# Varying a minibinder against a bacterial tautomerase family protein

A glutamate on one of the target's helices lies at the center of this site, with the binder's first two helices gathered around it. Beside it runs a loop containing a glycine and a proline, and nearby helices add a methionine and several charged side chains. The target is a bacterial protein of the tautomerase family, possibly a single domain of it, and the binder has 65 residues.

Target sequence: MPFVNIYLPANFTAEVKKEISLSVHHSLMENFGIPENDYFQVIHAMDLEHLIFPERYLDIPHTADLIYIHITCGTGRTMEMKKELYASIAQKINERTKISTNDVIIILNEISWENWSFGEGIAQRVS

Starting binder: MTELERDLAKAIRRHARRLSRAKRAGDPESARAYAKFLRNHLEQRGDFARRQLSPEILRAIEEYQ

Predicted structure:
Amino acid sequence: MPFVNIYLPANFTAEVKKEISLSVHHSLMENFGIPENDYFQVIHAMDLEHLIFPERYLDIPHTADLIYIHITCGTGRTMEMKKELYASIAQKINERTKISTNDVIIILNEISWENWSFGEGIAQRVS
Amino acid sequence: MTELERDLAKAIRRHARRLSRAKRAGDPESARAYAKFLRNHLEQRGDFARRQLSPEILRAIEEYQ
């Protein structure tokens, strides 16, 4: 169960936000093997003044279309799976919207299964 | 077949090849990760996922828990 936070400009249309959300989820299914119903996201529509980023980083230009995608997941995926996830998310967003892959920033945070509670105040993945 | 189903079939076949590669390379940690990917889709999609996989791969999925 990955938990996804998406921070994006408030001026994006509902259709663009939906396509971004689906792009992330489909990428997780295809590259991380996530079940279709493991769809846990929060979309944060931000005034542009509250999305702070440099105009260029690592020689990659950024525009007012910049998106932050923060994914928290459990451990156990390979480096190859992670690299493909990043590429898949950026590519699907570009294909399904006009947002440049340059504007898609992804942070993946792996945490051990002892740090998860999926309800009832218990840690389902540990005994 | 929908676009999502087509993409998932490709992803399943891709991870099957990776499981085979990891097995040949003697890399059980990677093999377990790829086997878990495939097992999740077998559980989720049944015969759709099974049709993408050879008997050799199905045995490997059981081998790498």

All structures and binding effects described here are computed, and none has been measured. Each variant is made from the parent sequence, meaning the best design so far, and replaces it only if predicted to be better. Mutations are always in the binder.

## F37V

Phe37, in the binder's second helix, lies across target residues Glu30 through Gly33 and against Met81. Replacing it with valine is predicted to improve binding, and the variant becomes the parent sequence.

Val37 touches only the target's Phe32 and Met81. Elsewhere, binder His15 gains contact with target Asn31 and binder Glu3 pairs with target Arg96, while some polar contacts around the target's loop are lost. The smaller hydrophobic side chain may let the helices settle more comfortably.

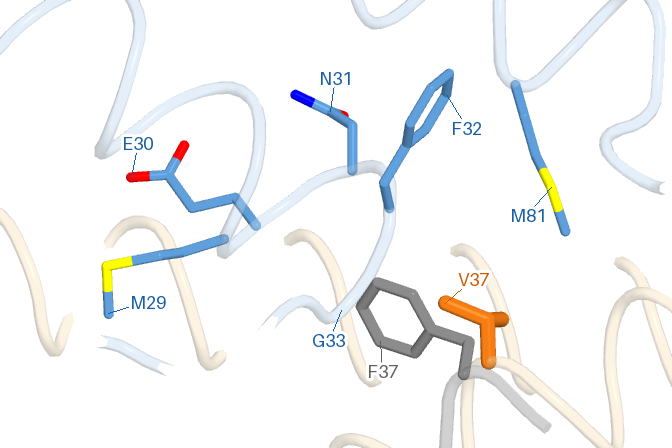
F37V beside target Met29 through Gly33 and Met81, with the old side chain in gray, the new one in orange and target residues in blue. Throughout, dashed lines are the polar contacts of just the one model drawn; some don't hold up in repeat predictions, and the text doesn't count them.

## R45D

Arg45, in the loop after the binder's second helix, hydrogen bonds to the backbone of target Ile34. Aspartate here is predicted to be very harmful.

Asp45 finds no lasting contact. Charge is a likely cause, since the target's Glu36, which paired with Arg45 in the starting design, would repel an acid.

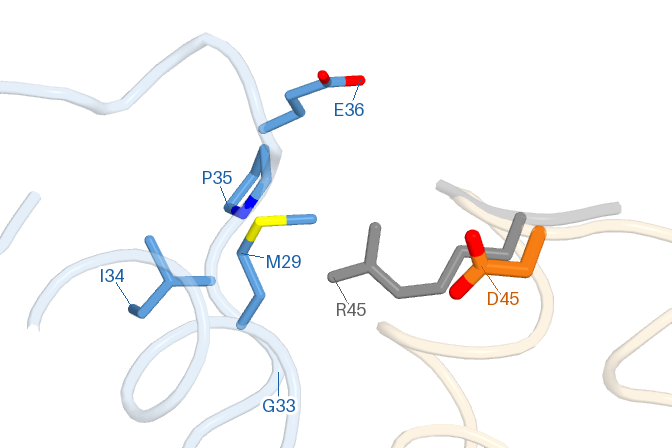
R45D near target Met29 and Gly33 through Glu36.

## L4Y, Q44T and R45E

Binder Leu4, in the first helix, rests on target His26. Gln44, in the second, lies against target Pro35, and Arg45 bonds to the target's loop backbone. Changing them to tyrosine, threonine and glutamate is predicted to impair binding severely.

Tyr4 moves to the target's Met29, Thr44 stays on Pro35, and Glu45 loses touch with the target. The acid at 45 is a suspect, given R45D, but the three effects cannot be separated.

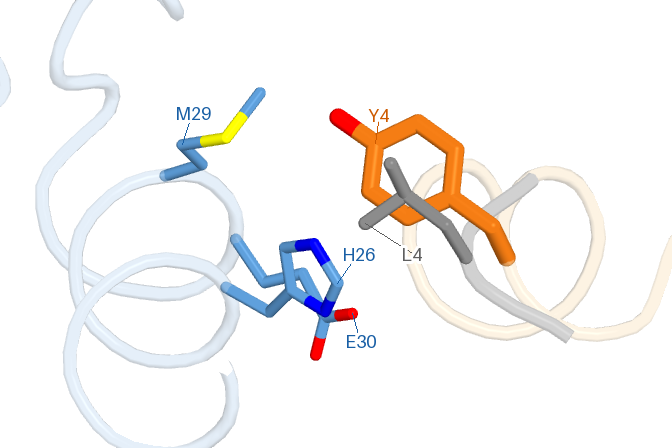
L4Y with target His26, Met29 and Glu30.

## L4E

Here Leu4, the binder's contact with target His26, alone becomes glutamate. The mutation is predicted to be highly damaging.

Glu4 still reaches His26, but binder Asp7 no longer rests against target Glu30. Swapping a hydrophobic side chain for another negative charge so near Glu30 probably explains the cost.

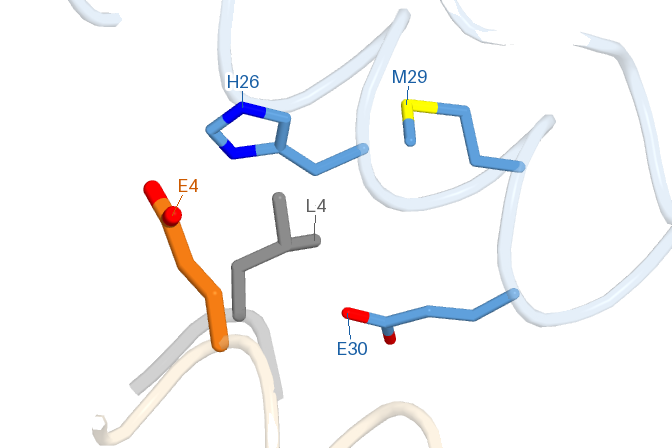
L4E next to target His26, Met29 and Glu30.

## E3F, A11Q and V37I

In the binder's first helix, Glu3 pairs with target Arg96 while lying near Glu95, and Ala11 sits against target Glu30. Val37 touches the target's Phe32 and Met81. Phenylalanine, glutamine and isoleucine at these respective positions are predicted to be very harmful.

The variant cannot be placed on the target with any confidence, so its contacts are unknown. All three side chains grow, which makes crowding possible, but no single mutation can be blamed.

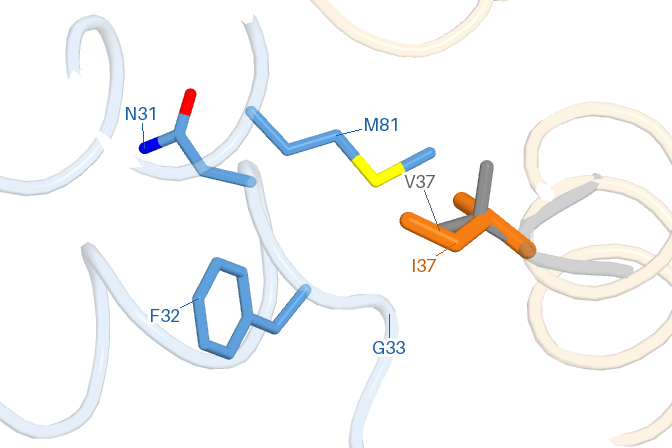
V37I shown with target Asn31, Phe32, Gly33 and Met81.

## R21A, H41Y and R45E

Binder Arg21 forms a salt bridge with target Glu80. His41, in the second helix, bonds to the backbone of target Glu30 and touches Gly33, and Arg45 bonds to the backbone of target Ile34. Together, these mutations are predicted to impair binding.

Tyr41 bonds to the backbone of the target's Met29 and Glu30, but neither Ala21 nor Glu45 holds a contact. Removing two positive charges and adding a negative one plausibly suits this acidic surface poorly.

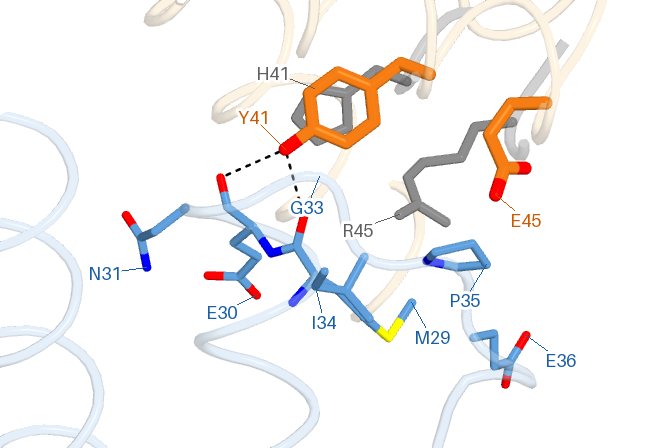
H41Y and R45E along target Met29 through Asn31 and Gly33 through Glu36.

## L4F

Leu4, on the target's His26, now becomes phenylalanine. This is predicted to be harmless, with no clear gain, so leucine stays.

The ring spreads over the target's His26, Met29 and Glu30, while some contacts elsewhere lapse, including the salt bridge from binder Glu3 to target Arg96. The position seems to accept more than one hydrophobic shape.

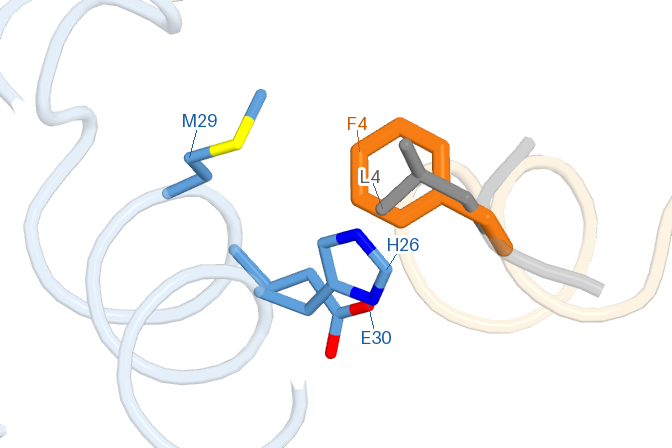
L4F against target His26, Met29 and Glu30.

## L4Y, A11L and Q44V

Binder Leu4, Ala11 and Gln44 lie on target His26, Glu30 and Pro35, respectively. Substituting tyrosine, leucine and valine is predicted to be severely damaging.

The binder shifts on the target. Tyr4 hydrogen bonds to target Glu30, Leu11 rests on the same residue, and Val44 only grazes target Met29. Extra bulk at 11 could force the move, though the other mutations may contribute.

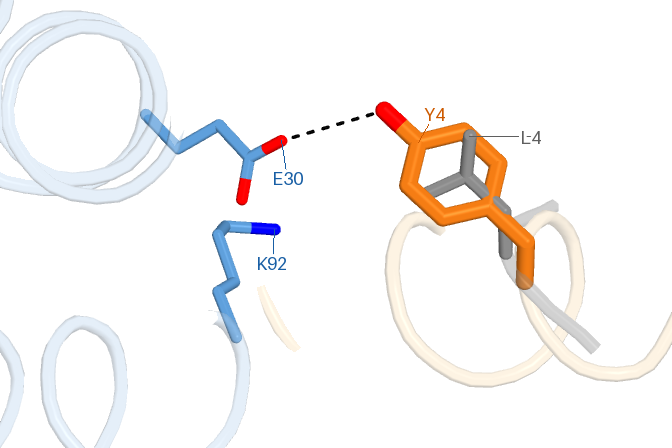
L4Y with target Glu30 and Lys92, the old binder superimposed on the new pose.

## H15N, R18Y and Y34M

In the binder's first helix, His15 touches target Asn31 and bonds to its backbone, and Arg18 forms salt bridges with target Glu80 and Glu84. Tyr34, in the second, bonds to target Thr78 and Glu80 and lies against Met81. The triple mutation is predicted to impair binding greatly.

Asn15 hardly reaches the target. Tyr18 touches Glu80 and hydrogen bonds to Glu84 but has no charge, and Met34 packs against Thr78 and Met81 without tyrosine's hydrogen bonds. The combined loss of polar contacts may be responsible.

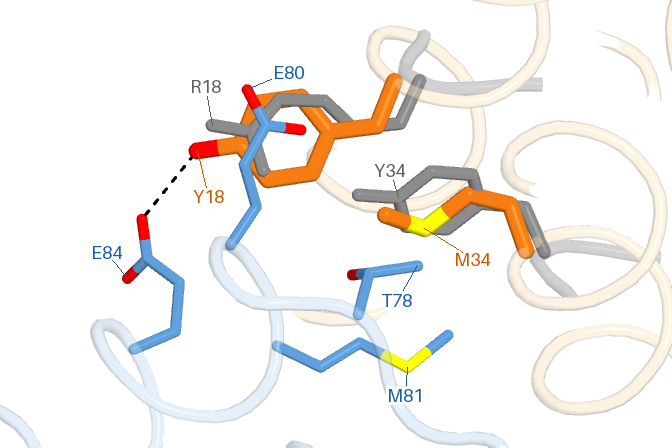
Y34M and R18Y facing target Thr78, Glu80, Met81 and Glu84.

## A33Q

Ala33, in the binder's second helix, only brushes target Gly76, Thr78 and Met81. Glutamine in its place is predicted to be harmful.

Gln33 lies against Gly76 and Thr78 and bonds to the Gly76 backbone, so the contacts do not explain the result. Confining a flexible polar side chain may cost more than the bond returns.

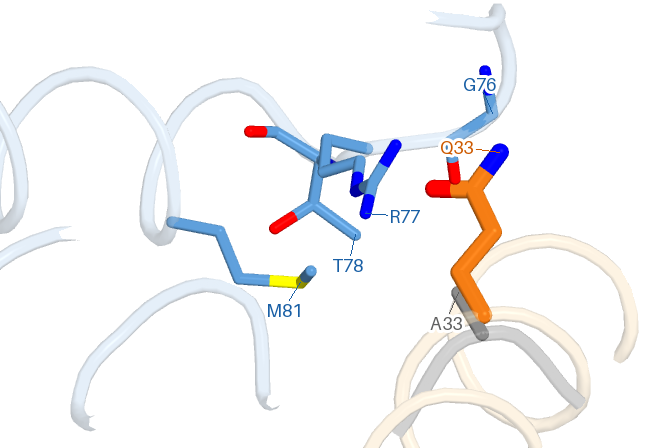
A33Q by target Gly76, Arg77, Thr78 and Met81.

## A11V

Binder Ala11 sits directly against target Glu30. Even the modest step up to valine is predicted to be very damaging.

Val11 keeps that contact, but binder Asp7 loses its own packing against Glu30. There is probably little room beyond a methyl group, which also fits the glutamine and leucine variants. Valine is a poorer helix former than alanine as well.

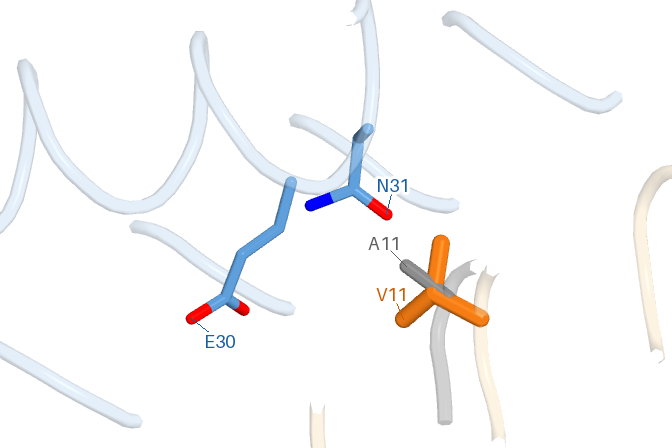
A11V opposite target Glu30 and Asn31.

## L8I

Leu8, in the binder's first helix, covers target Met29 and Glu30. Its isomer isoleucine is predicted to be tolerated but no better, and is not carried forward.

Ile8 touches both residues only lightly. The bond from binder Arg45 to target Ile34 and the salt bridge from binder Glu3 to target Arg96 also disappear, suggesting that neither is essential.

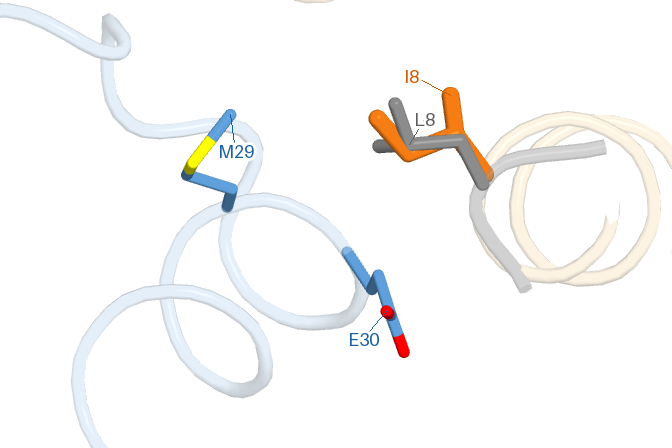
L8I over target Met29 and Glu30.

## D7Y, L8F and R45K

Binder Asp7 pairs with target Lys92 while lying against the like-charged Glu30. Leu8 covers target Met29 and Glu30, and Arg45 reaches the target's loop backbone. This set of mutations is predicted to be harmful.

Tyr7 touches Glu30 and bonds to target Glu95, giving up the Lys92 salt bridge. Phe8 keeps leucine's partners, and Lys45 has no stable contact despite its charge. The changes at 7 and 45 are both plausible causes.

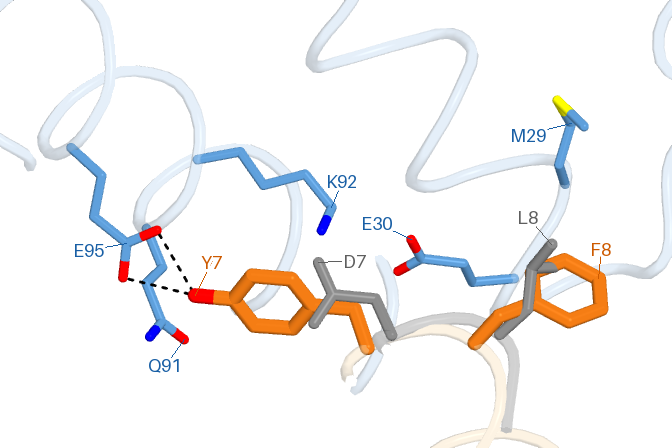
D7Y and L8F among target Met29, Glu30, Gln91, Lys92 and Glu95.

## Q44N

Gln44, near the end of the binder's second helix, lies against target Pro35. Shortening it to asparagine is predicted to be advantageous, and this variant becomes the parent sequence.

Asn44 keeps Pro35 and adds a hydrogen bond to the backbone of target Gly33. Binder Leu4 gains contact with target Met29, while Arg45 lets go of target Ile34. The shorter side chain may position its amide better for the loop in this sequence.

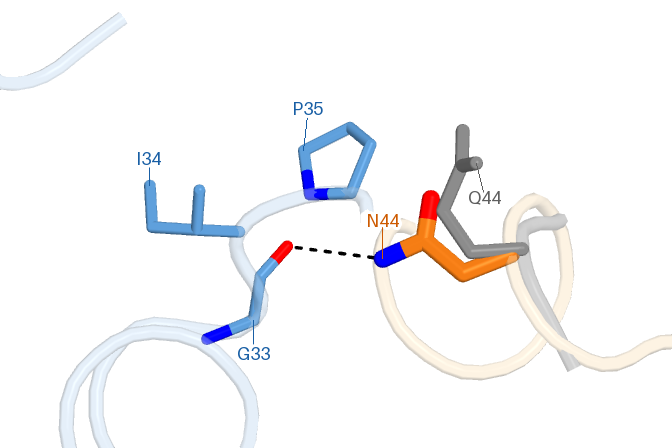
Q44N at target Gly33, Ile34 and Pro35.

## D7M

Binder Asp7 still sits between repulsion from target Glu30 and attraction to Lys92. Uncharged methionine is predicted to impair binding sharply.

Met7 lies on the target's His26 and Glu30, and binder Leu4 loses His26. As with tyrosine here, the Lys92 salt bridge is gone. That pairing apparently outweighs the repulsion, although the larger side chain may also disturb its neighbors.

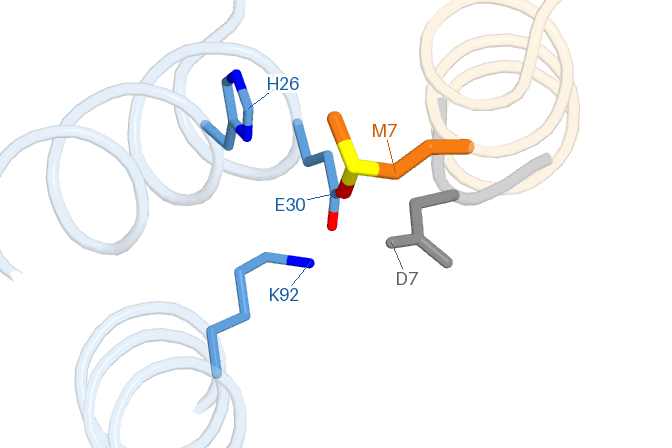
D7M with target His26, Glu30 and Lys92.

## N44Y

Binder Asn44 bonds to the backbone of target Gly33 and touches Pro35. Tyrosine is predicted to be harmless, leaving binding about the same, and the parent sequence is kept.

Tyr44 retains Pro35 without the hydrogen bond, while binder Arg45 picks up bonds to the backbone of target Met29 and Ile34. These may offset the loss.

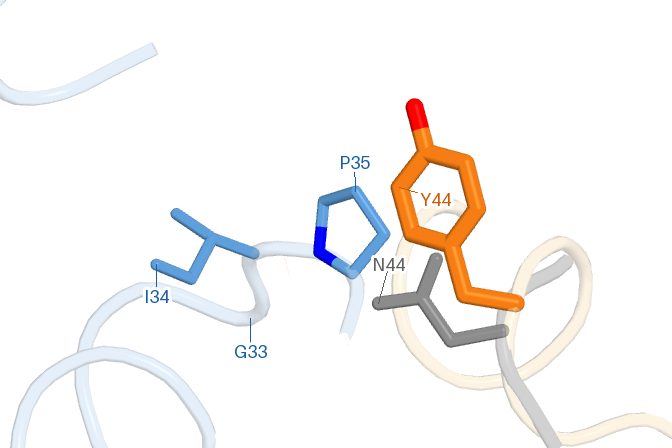
N44Y alongside target Gly33, Ile34 and Pro35.

## H15Q, R18H and F48L

Binder His15 touches target Asn31, and Arg18 pairs with target Glu80 and Glu84. Phe48, in the third helix, makes no regular contact with the target. Glutamine, histidine and leucine at these positions are predicted to be helpful, and all three enter the parent sequence.

Gln15 bonds to the backbone of target Glu30, His18 bonds to Glu84, and Leu48 stays off the interface. Binder Arg21 and Tyr34 lose their polar links to target Glu80. Better placed hydrogen bonds or a change within the binder could explain the gain, but no mutation can be credited individually.

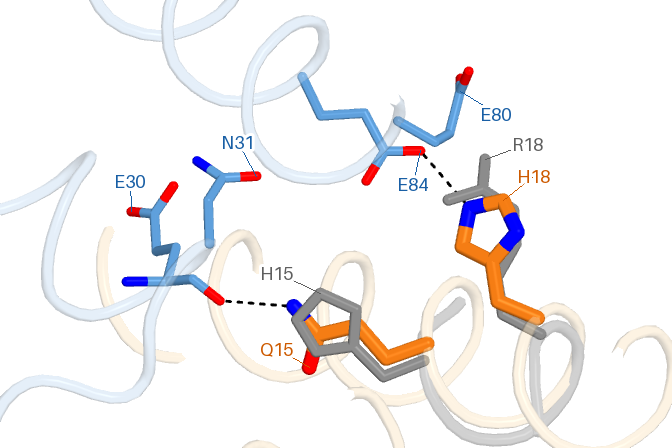
R18H and H15Q facing target Glu30, Asn31, Glu80 and Glu84.

## N44Q

Binder Asn44, which bonds to target Gly33 and touches Pro35, reverts to glutamine. The reversion is predicted to be tolerated, with no clear change, so asparagine remains.

Gln44 keeps only Pro35, and binder Arg45 again bonds to the backbone of target Met29 and Ile34. Asparagine's earlier advantage seems to depend on the surrounding sequence.

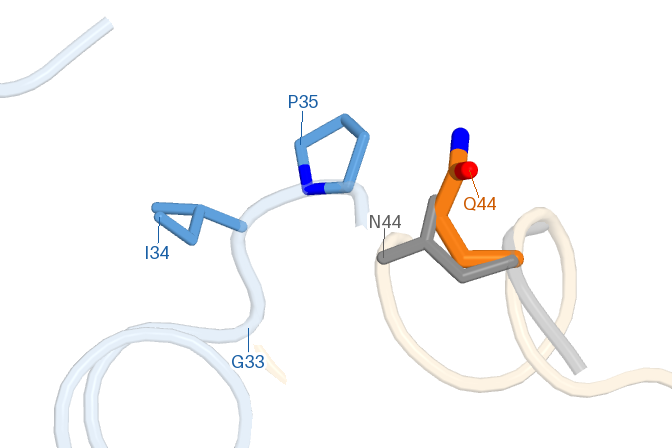
N44Q near target Gly33, Ile34 and Pro35.

## The resulting design

The best design carries H15Q, R18H, F37V, Q44N and F48L. It is predicted to bind far better than the starting binder, and its interface is modelled with confidence.

Final binder: MTELERDLAKAIRRQARHLSRAKRAGDPESARAYAKVLRNHLENRGDLARRQLSPEILRAIEEYQ

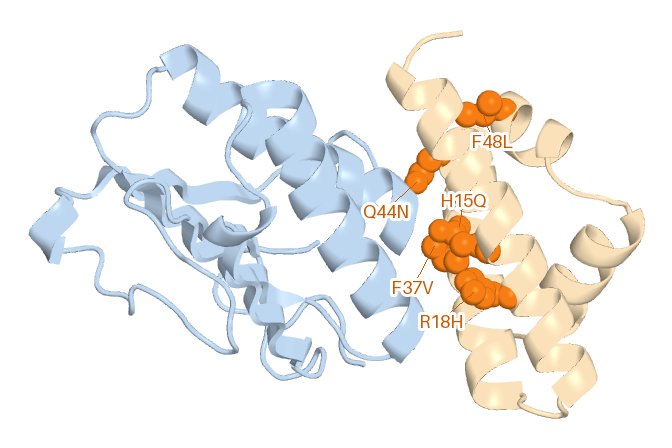
The whole final complex, with the target in pale blue, the binder in pale orange and the side chains that differ from the start as orange spheres.

## What this target wants from a binder

Along the binder's first helix, the predictions favor a close fit around target Glu30. That means alanine at 11, a hydrophobic residue such as leucine or phenylalanine at 4, leucine or isoleucine at 8, and aspartate at 7 to pair with target Lys92. Farther along, Arg14 engages the target's Asn31 and Glu84. Gln15 and His18 supply hydrogen bonds to its Glu30 backbone and Glu84, though their support comes only as a group with Leu48.

On the second helix, they favor valine over phenylalanine at 37, against target Phe32 and Met81, and alanine over glutamine at 33. The best design also keeps Tyr34 on target Thr78 and Met81, and His41 on Glu30, although neither is varied alone. Position 44 accepts asparagine, glutamine or tyrosine against target Pro35, and arginine is preferred at 45, near target Glu36.

The predictions argue against acids at 4 or 45, larger side chains at 11, and giving up the charge at 7. They also show that an added contact need not strengthen predicted binding, since a side chain must suit the space and charge around it.